# A helical minibinder on the copper chaperone PCu(A)C

## The target surface

The surface that the binder covers belongs to the copper chaperone PCu(A)C from Alphaproteobacteria, and the sequence shown may be a single domain of it. All structures and binding effects described here are computed predictions, and none has been measured.

Target sequence: MLRLPRFILLLAFGSLSLAACSQDEAPSQSPAKIEISEAWARETPQGAPNAALYLTIANEGDIDDRLLSVATDLAAHAGIHSTSEEDGMMRMRSVEALRIPARETISLAPGALHIMLMGLEKPLVKGDEISINLIFEESGEQMIRIPVLGMGERP

Starting binder sequence: QPQEEDFDALLQQMLREFQQFSEQKEAEEARDARWFLQMLEFFREKGVNTKEELEEFLEKYIKDLFDWAEDYFAYIFFLFLKEFLERLEQQ

This is the structural model for those sequences.
Amino acid sequence: MLRLPRFILLLAFGSLSLAACSQDEAPSQSPAKIEISEAWARETPQGAPNAALYLTIANEGDIDDRLLSVATDLAAHAGIHSTSEEDGMMRMRSVEALRIPARETISLAPGALHIMLMGLEKPLVKGDEISINLIFEESGEQMIRIPVLGMGERP
Amino acid sequence: QPQEEDFDALLQQMLREFQQFSEQKEAEEARDARWFLQMLEFFREKGVNTKEELEEFLEKYIKDLFDWAEDYFAYIFFLFLKEFLERLEQQ
Repeated sequence: MLRLPRFILLLAFGSLSLAACSQDEAPSQSPAKIEISEAWARETPQGAPNAALYLTIANEGDIDDRLLSVATDLAAHAGIHSTSEEDGMMRMRSVEALRIPARETISLAPGALHIMLMGLEKPLVKGDEISINLIFEESGEQMIRIPVLGMGERP
Repeated sequence: QPQEEDFDALLQQMLREFQQFSEQKEAEEARDARWFLQMLEFFREKGVNTKEELEEFLEKYIKDLFDWAEDYFAYIFFLFLKEFLERLEQQ
């Protein structure tokens, strides 16, 4: 009679439900999910050739992304740049693609990473709102609206 | 105030010198000088009317200014600013 409990190792069938396991059904990774926040630009004087745009990029997904390019009608070109201090001098460098690691946040700020508009058609005017398109490698294109702040304003 | 009058007087003198400069110089040098004087006029419109106000303004916004300019324009801007401040002190 106690030999039947070994065929009730069909309780290993309960381990099949453990093996069928909702654990194995859990998604392994979510796609890149880019959230843009704290976007702003500084007003420019008349005749300024360039403008800088600032924003915060959060990747809320499990896959890395990259900001490849910026599209706009406001200037001849737009790109990603980095400013740093080297040997007491400010230096600016082009960034071909900005990596946005999975689950991380990248901040663009004055004197650091920024988007640069080059060959500006008109000055950026305090109180205006401008639009740009961000082209990400994984998550695709995202259009954003950016308020233009005055020289005395904090974002 | 005398300091604001000195600032304005020097700005007007440099605008006149700018016109002469642009007639005698290569287009790039003339453009850079014009850009500098336009920047000073922009600061004046924002309430920067004395040397001390200009120094305080620059301390606060120097990073914004460098993000606008490429390294060459930043270099030229500080050369002209240095001359402007030196002339202002001699008045």

On the target, this surface joins strands to loops. The strands contribute Arg42, Asn50, Ala52, Tyr54 and a group of methionines (Met90, Met92, Met116), with Glu85 nearby. The loops contribute Glu43 to Pro49, Pro110 and Gly111, Lys126, and Gly150 to Gly152. The site is therefore largely nonpolar, with charges of both signs at its edges. The binder is a helical minibinder, and its starting model does not settle on a reliable placement against the target.

## Helices 2 and 3 over the Pro45 to Ala52 segment

The first variant combines p.Phe57Tyr + p.Trp68Tyr, both on binder helix 3. Together they seem to diminish the predicted affinity, and the starting design remains the current lead. Neither model places these residues reliably, so no contacts explain the result. Tyrosine is more polar than phenylalanine and smaller than tryptophan, which may matter here.

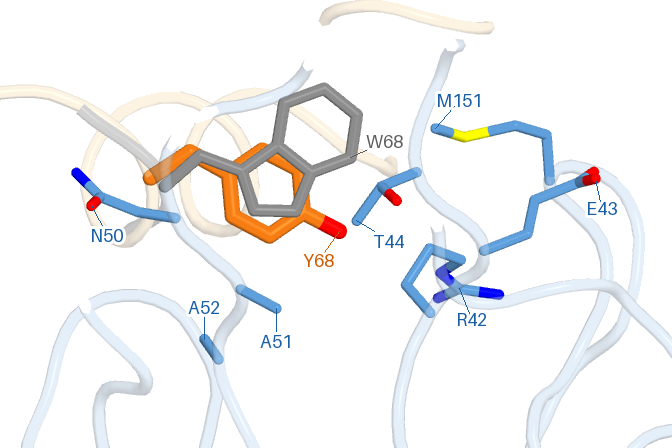
Close-up of p.Trp68Tyr, with the old side chain in gray, the new one in orange, and the target's Arg42, Glu43, Thr44, Asn50, Ala51, Ala52 and Met151 in blue. Each close-up shows one of several predicted models, with close polar atoms joined by dashes; the text goes by what most predictions agree on, which may be fewer bonds.

The next variant carries p.Trp35Glu on helix 2. Against the current lead, this mutation is predicted to leave a poorer binder, and it is not kept. The placement is again unreliable before and after. A plausible reason is that a charged glutamate replaces a large aromatic side chain facing a mostly nonpolar site.

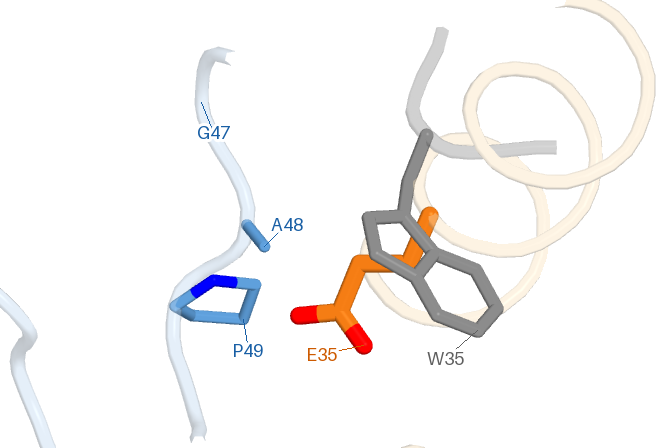
Close-up of p.Trp35Glu with the target's Gly47, Ala48 and Pro49.

The variant p.Trp35Phe + p.Asp67Asn changes helix 2 and helix 3 together. With both in place, the binder plausibly binds the target better by prediction, and it becomes the current lead. A confident interface now appears. Phe35 lies against the target's Gly47, Ala48 and Pro49, while Asn67 sits on Ala52, Met92 and Met116 and hydrogen-bonds to Tyr54. Asparagine removes a negative charge yet stays polar, which may suit this spot, but the pair does not show which mutation matters more.

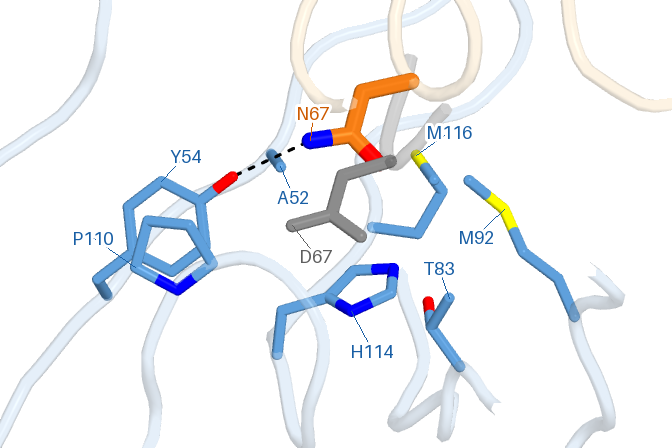
Close-up of p.Asp67Asn with the target's Ala52, Tyr54, Thr83, Met92, Pro110, His114 and Met116.

The variant p.Trp68Tyr + p.Glu70Arg changes the end of helix 3 and the start of helix 4. With it, predicted binding comes out much weaker than for the current lead, which stands. In the lead, the Trp68 side chain hydrogen-bonds to the backbone of the target's Glu43 and covers Thr44, Pro45 and Met151, while its backbone pairs with that of Asn50. Glu70 only grazes Asn50. The variant loses its reliable placement altogether. The smaller ring of tyrosine may fill this contact less well, although the arginine could also contribute.

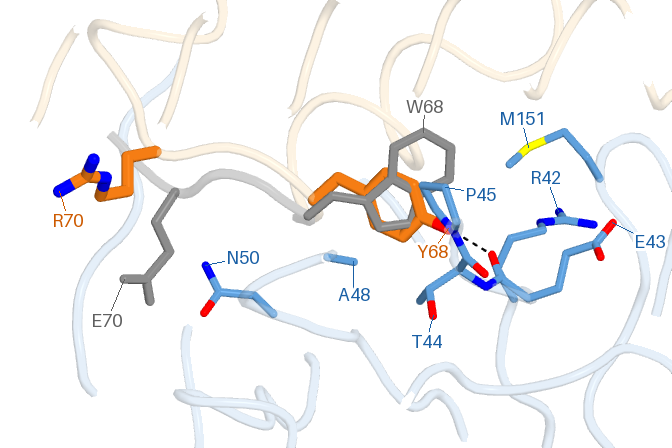
Close-up of p.Trp68Tyr + p.Glu70Arg with the target's Arg42, Glu43, Thr44, Pro45, Ala48, Asn50 and Met151.

## Helix 1 and the methionine strands

The mutation p.Met14Ser lies on helix 1. It is expected to weaken binding, and it is dropped. Met14 makes no lasting contact with the target, so the interface offers no direct explanation, yet the variant loses its confident placement. Serine is smaller and more polar than methionine, which may disturb the binder itself.

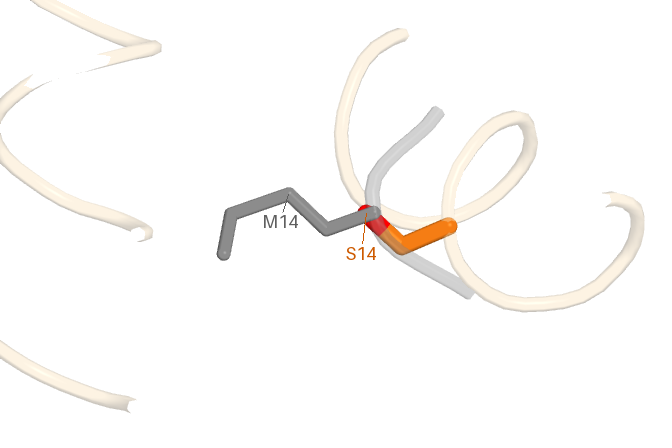
Close-up of p.Met14Ser, with no target residue near enough to be drawn.

The mutation p.Ile62Lys lies on helix 3. It seems to enhance the predicted affinity, and lysine is carried forward in the new current lead. The direct contact hardly changes, since both side chains only brush the target's Met90. Elsewhere, the binder's Asp64 now reaches Met151 and Phe66 reaches Thr83. A positive charge may suit the neighbourhood of the acidic Glu85, although this model shows no salt bridge there.

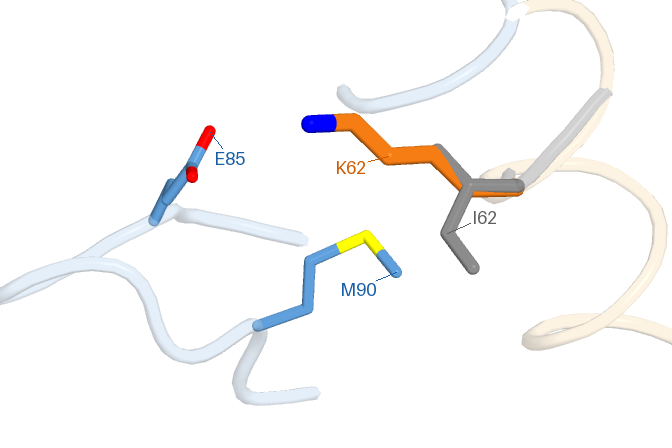
Close-up of p.Ile62Lys with the target's Glu85 and Met90.

The variant p.Lys46Tyr + p.Phe66Val alters helix 2 and helix 3. Against the current lead, it is predicted to leave a poorer binder, so neither mutation is kept. Lys46 forms a salt bridge with the target's Glu43 and lies against Met151. Tyr46 exchanges the salt bridge for a hydrogen bond to Glu43, stays against both residues, and adds a side-chain hydrogen bond to the backbone of Met151. Phe66 covers Thr83, Met90, Arg91 and Met92, whereas Val66 keeps only Met90. The smaller valine is a likely source of the loss, but the pair is not separated.

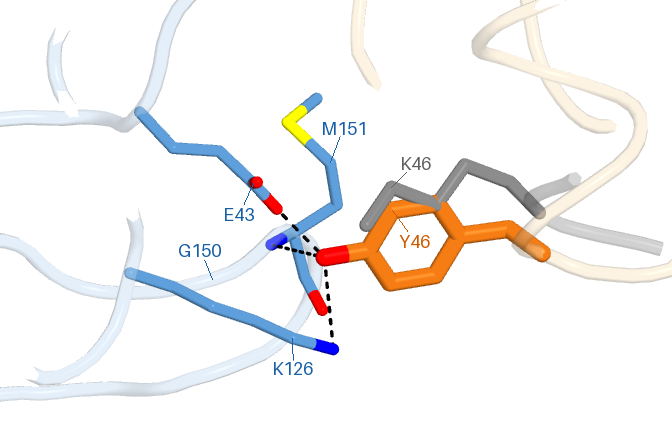
Close-up of p.Lys46Tyr with the target's Glu43, Lys126, Gly150 and Met151.

## The Gly150 to Gly152 loop and the start of helix 4

The mutation p.Tyr61Asn changes helix 3 where it faces this loop. With it in place, the binder plausibly binds the target much worse by prediction, and the current lead stands. Tyr61 rests on the target's Met151 and Gly152, and its side chain hydrogen-bonds to the backbone of Gly152. Asn61 keeps only Met151. The binder's Lys46 also leaves Met151, and Asn67 leaves Met116. Asparagine lacks the aromatic ring of tyrosine, which probably accounts for part of the lost cover.

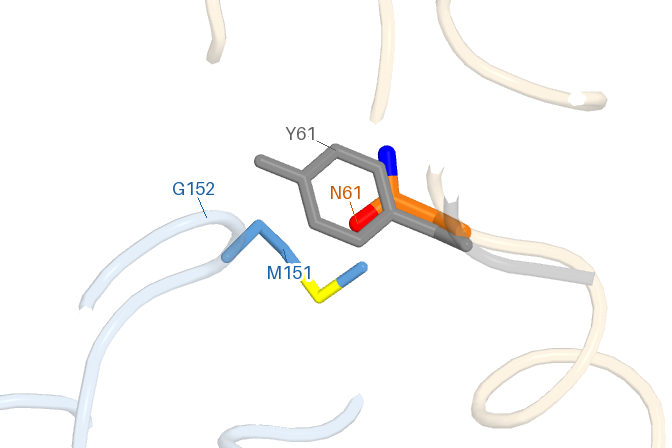
Close-up of p.Tyr61Asn with the target's Met151 and Gly152.

The variant p.Glu70Pro + p.Tyr75Glu alters helix 4. With it, predicted binding comes out far stronger than for the current lead, and both mutations are carried forward. The contacts do not explain so large a gain. Residue 70 grazes the target's Asn50 before and after, and residue 75 has no lasting contact in either model. Phe35 even leaves Pro45, and Lys63 leaves Pro110. The benefit may arise within the binder, and it cannot be assigned to either mutation.

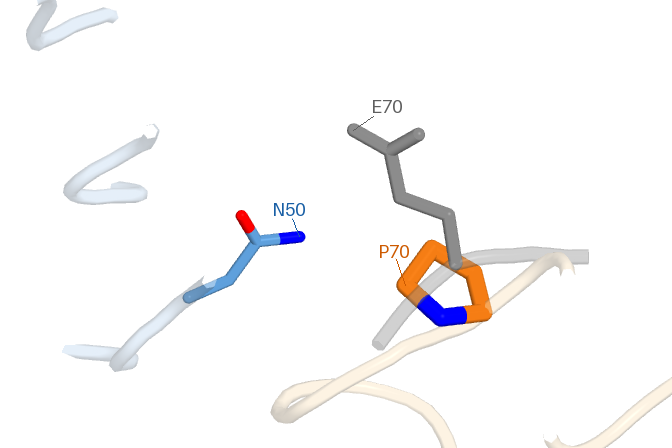
Close-up of p.Glu70Pro with the target's Asn50.

The variant p.Lys46Tyr + p.Leu65Ile + p.Asp71Val spans helices 2, 3 and 4. It is expected to weaken binding, and none of the three is kept. Tyr46 again replaces the salt bridge to the target's Glu43 with a hydrogen bond, and again hydrogen-bonds to the backbone of Met151. Residues 65 and 71 do not touch the target steadily in either model. Phe35 gains Pro45 and Lys63 gains Pro110, while Met39 loses Pro45. These mixed changes leave the result unexplained.

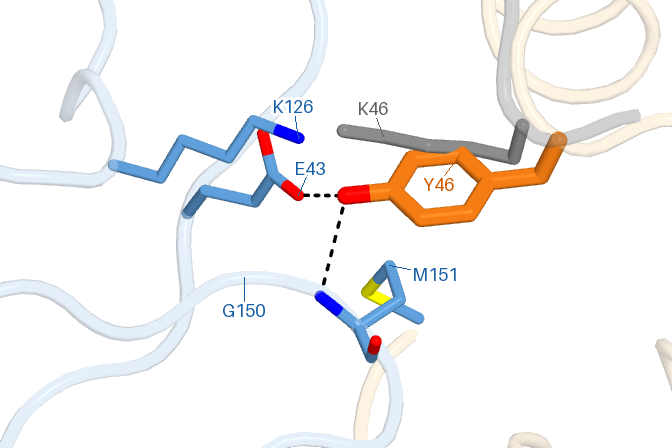
Close-up of p.Lys46Tyr with the target's Glu43, Lys126, Gly150 and Met151.

## The Arg42 and Glu43 edge

The variant p.Phe42Tyr + p.Lys46Arg + p.Tyr61Ile changes two helix 2 positions and one on helix 3. Together they seem to diminish the predicted affinity strongly, and the current lead stands. Tyr42 keeps the contacts of Phe42 with the target's Glu43, Pro45 and Met151 and adds a hydrogen bond to Glu43. Arg46 keeps the salt bridge to Glu43 but leaves Met151. Ile61 stays on Met151 but loses Gly152, including the hydrogen bond to its backbone. Elsewhere, Lys63 gains Pro110 and Gln38 loses Gln46. Isoleucine, like asparagine at this position, lacks an aromatic ring, which may contribute, but the three mutations are not separated.

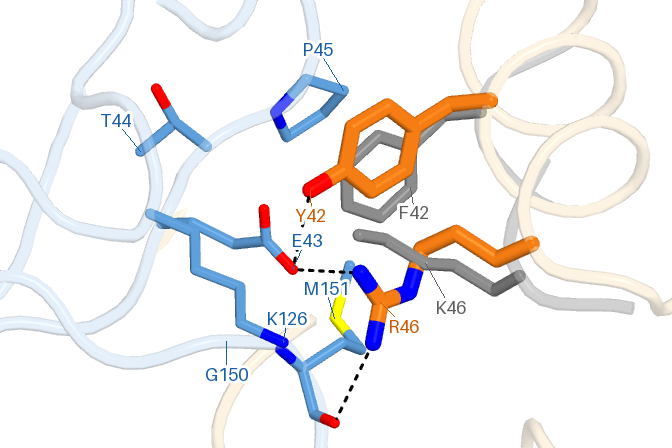
Close-up of p.Phe42Tyr + p.Lys46Arg with the target's Glu43, Thr44, Pro45, Lys126, Gly150 and Met151.

The variant p.Gln12Glu + p.Glu45Arg + p.Lys46Tyr changes helix 1 and two neighbours on helix 2. Against the current lead, it is predicted to leave a better binder, and all three mutations are carried forward. Residue 12 has no lasting contact in either model. Arg45 now grazes the target's Glu43, where Glu45 had no steady contact. Tyr46 makes the same hydrogen bonds to Glu43 and the Met151 backbone as in the earlier variants, and Phe42 gains Thr44. Replacing a negative charge with a positive one near Glu43 is a plausible advantage, though the credit remains shared.

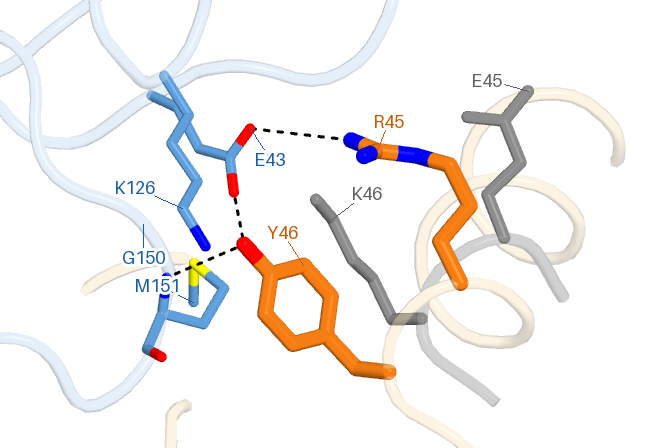
Close-up of p.Lys46Tyr + p.Glu45Arg with the target's Glu43, Lys126, Gly150 and Met151.

The variant p.Tyr46Glu + p.Asp64Glu changes helix 2 and helix 3. With it in place, the binder plausibly binds the target worse by prediction, and the current lead is retained. Glu46 still touches the target's Met151 but loses both hydrogen bonds and brings a like charge close to Glu43, a probable penalty. Glu64 keeps the salt bridge that Asp64 makes with Arg42, but it rests on the target's Trp40 and Pro110 instead of Arg42 and Met151. Elsewhere, Asn67 gains His114, while Arg45 comes near the like-charged Lys126. Phe42 loses Thr44, Tyr61 loses Gly152, and Lys62 loses a salt bridge with Glu85.

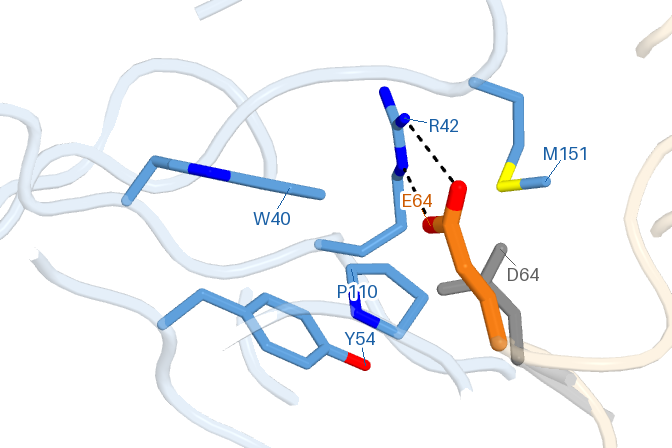
Close-up of p.Asp64Glu with the target's Trp40, Arg42, Tyr54, Pro110 and Met151.

## Helix 2 along the Thr44 to Pro49 loop

The variant p.Phe42Met + p.Pro70Val pairs helix 2 with the start of helix 4. With it, predicted binding comes out much weaker than for the current lead, which stands. Met42 keeps the target's Glu43, Pro45 and Met151 but loses Thr44. Val70 stays on Met92, as Pro70 does, and its backbone gains a hydrogen bond to Asn50. Around them, Phe35 shifts from Pro49 to Pro45, the Trp68 backbone hydrogen-bonds to Asn50, and Tyr72 reaches Pro49. Lys62 loses both Glu85 and Met90. Methionine lacks the aromatic ring of phenylalanine, which may matter, but the pair is not separated.

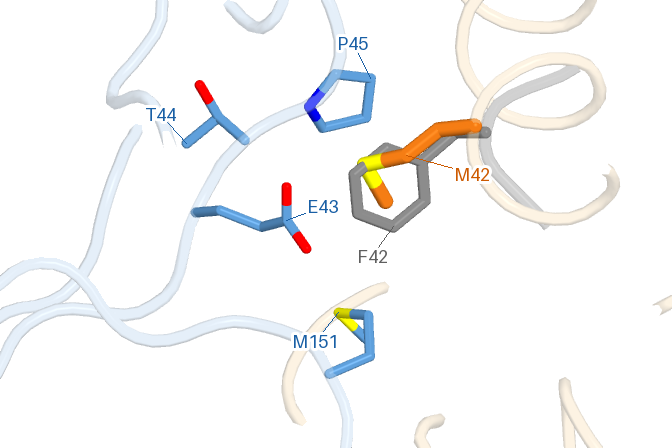
Close-up of p.Phe42Met with the target's Glu43, Thr44, Pro45 and Met151.

The variant p.Phe35Trp + p.Tyr46Glu changes two positions on helix 2. It is expected to weaken binding strongly, and neither mutation is kept. Trp35 stays on the target's Gly47 and Ala48 but exchanges Pro49 for Pro45. Glu46 again loses the hydrogen bonds of Tyr46 and faces Glu43 with a like charge, the likelier source of harm. Phe42 also loses Thr44, and Pro70 loses Met92.

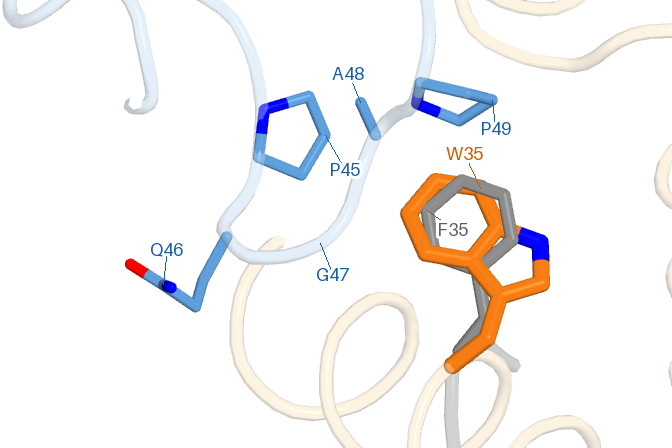
Close-up of p.Phe35Trp with the target's Pro45, Gln46, Gly47, Ala48 and Pro49.

The mutation p.Ala33Ser lies near the start of helix 2. It seems to diminish the predicted affinity strongly, and alanine stays in the current lead. Neither side chain holds a steady contact with the target. The one listed change is distant, as Lys62 loses its salt bridge with Glu85, and this alone hardly explains so large a drop.

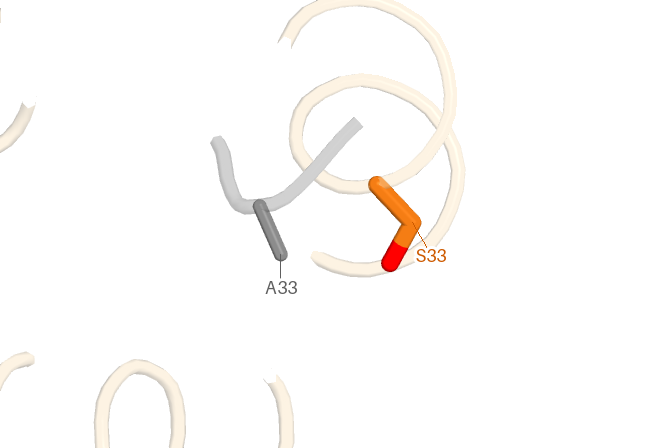
Close-up of p.Ala33Ser, with no target residue near enough to be drawn.

The variant p.Phe42Tyr + p.Tyr46Trp returns to the helix 2 contact with Glu43. Against the current lead, it is predicted to leave a much poorer binder, and neither mutation is kept. Tyr42 gains a hydrogen bond to the target's Glu43 and keeps Pro45 and Met151, but it loses Thr44. Trp46 keeps only Met151, without the hydrogen bonds that Tyr46 makes to Glu43 and the Met151 backbone. Gln38 also leaves Gln46, and Asp64 leaves Met151. Losing the tyrosine hydroxyl at position 46 probably contributes, though the pair is not separated.

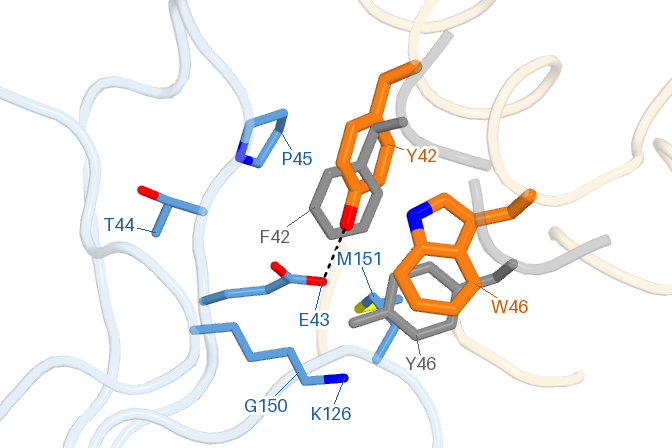
Close-up of p.Phe42Tyr + p.Tyr46Trp with the target's Glu43, Thr44, Pro45, Lys126, Gly150 and Met151.

## The assembled interface

The overall best design is the lead established by p.Gln12Glu + p.Glu45Arg + p.Lys46Tyr. It also carries p.Trp35Phe, p.Asp67Asn, p.Ile62Lys, p.Glu70Pro and p.Tyr75Glu. It is predicted to bind far better than the starting design, and its modelled interface is confident.

Final binder sequence: QPQEEDFDALLEQMLREFQQFSEQKEAEEARDARFFLQMLEFFRRYGVNTKEELEEFLEKYKKDLFNWAPDYFAEIFFLFLKEFLERLEQQ

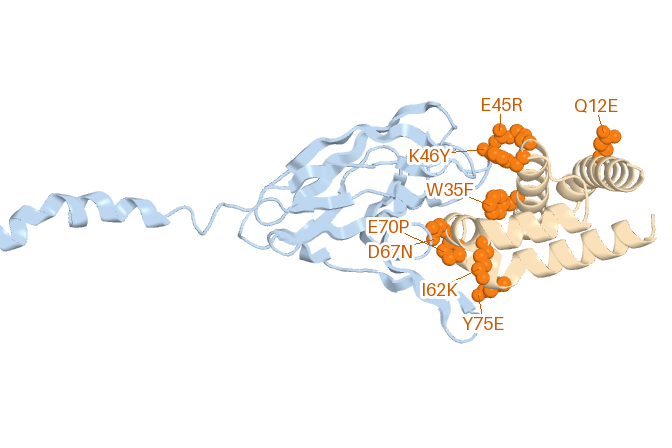
The whole final complex, with the target in pale blue, the binder in pale orange, and the side chains that differ from the start as orange spheres.

## What this target asks of a binder

The predictions favor aromatic side chains over the nonpolar parts of the site. Phe35 serves the Gly47 to Pro49 loop, Phe42 the Glu43 to Pro45 stretch, Phe66 the methionine strands, and Trp68 the ground between Thr44 and Met151. Every replacement tried at positions 42, 66 and 68 falls in a losing variant, but always alongside another mutation. The clearest case is Tyr61 beside Met151 and Gly152, where asparagine alone is predicted to be much worse.

Polar and charged groups appear to belong at the edges. Lys62, near Glu85, is favored on its own evidence. Asp64 opposite Arg42 and Asn67 beside Tyr54 also fit the best model, with less certainty. At position 46, tyrosine appears in the best design but also in two losing combinations, so its value seems to depend on its surroundings. Glutamate there is best avoided, since it faces Glu43 and both variants carrying it are predicted to be worse.

Finally, residues away from the target deserve caution. Serine at position 14 or 33 is predicted to harm binding without replacing any steady contact, while the large gain with Pro70 and Glu75 is equally unexplained by contacts. The predictions therefore favor protecting the binder's own framework as carefully as the surface it presents.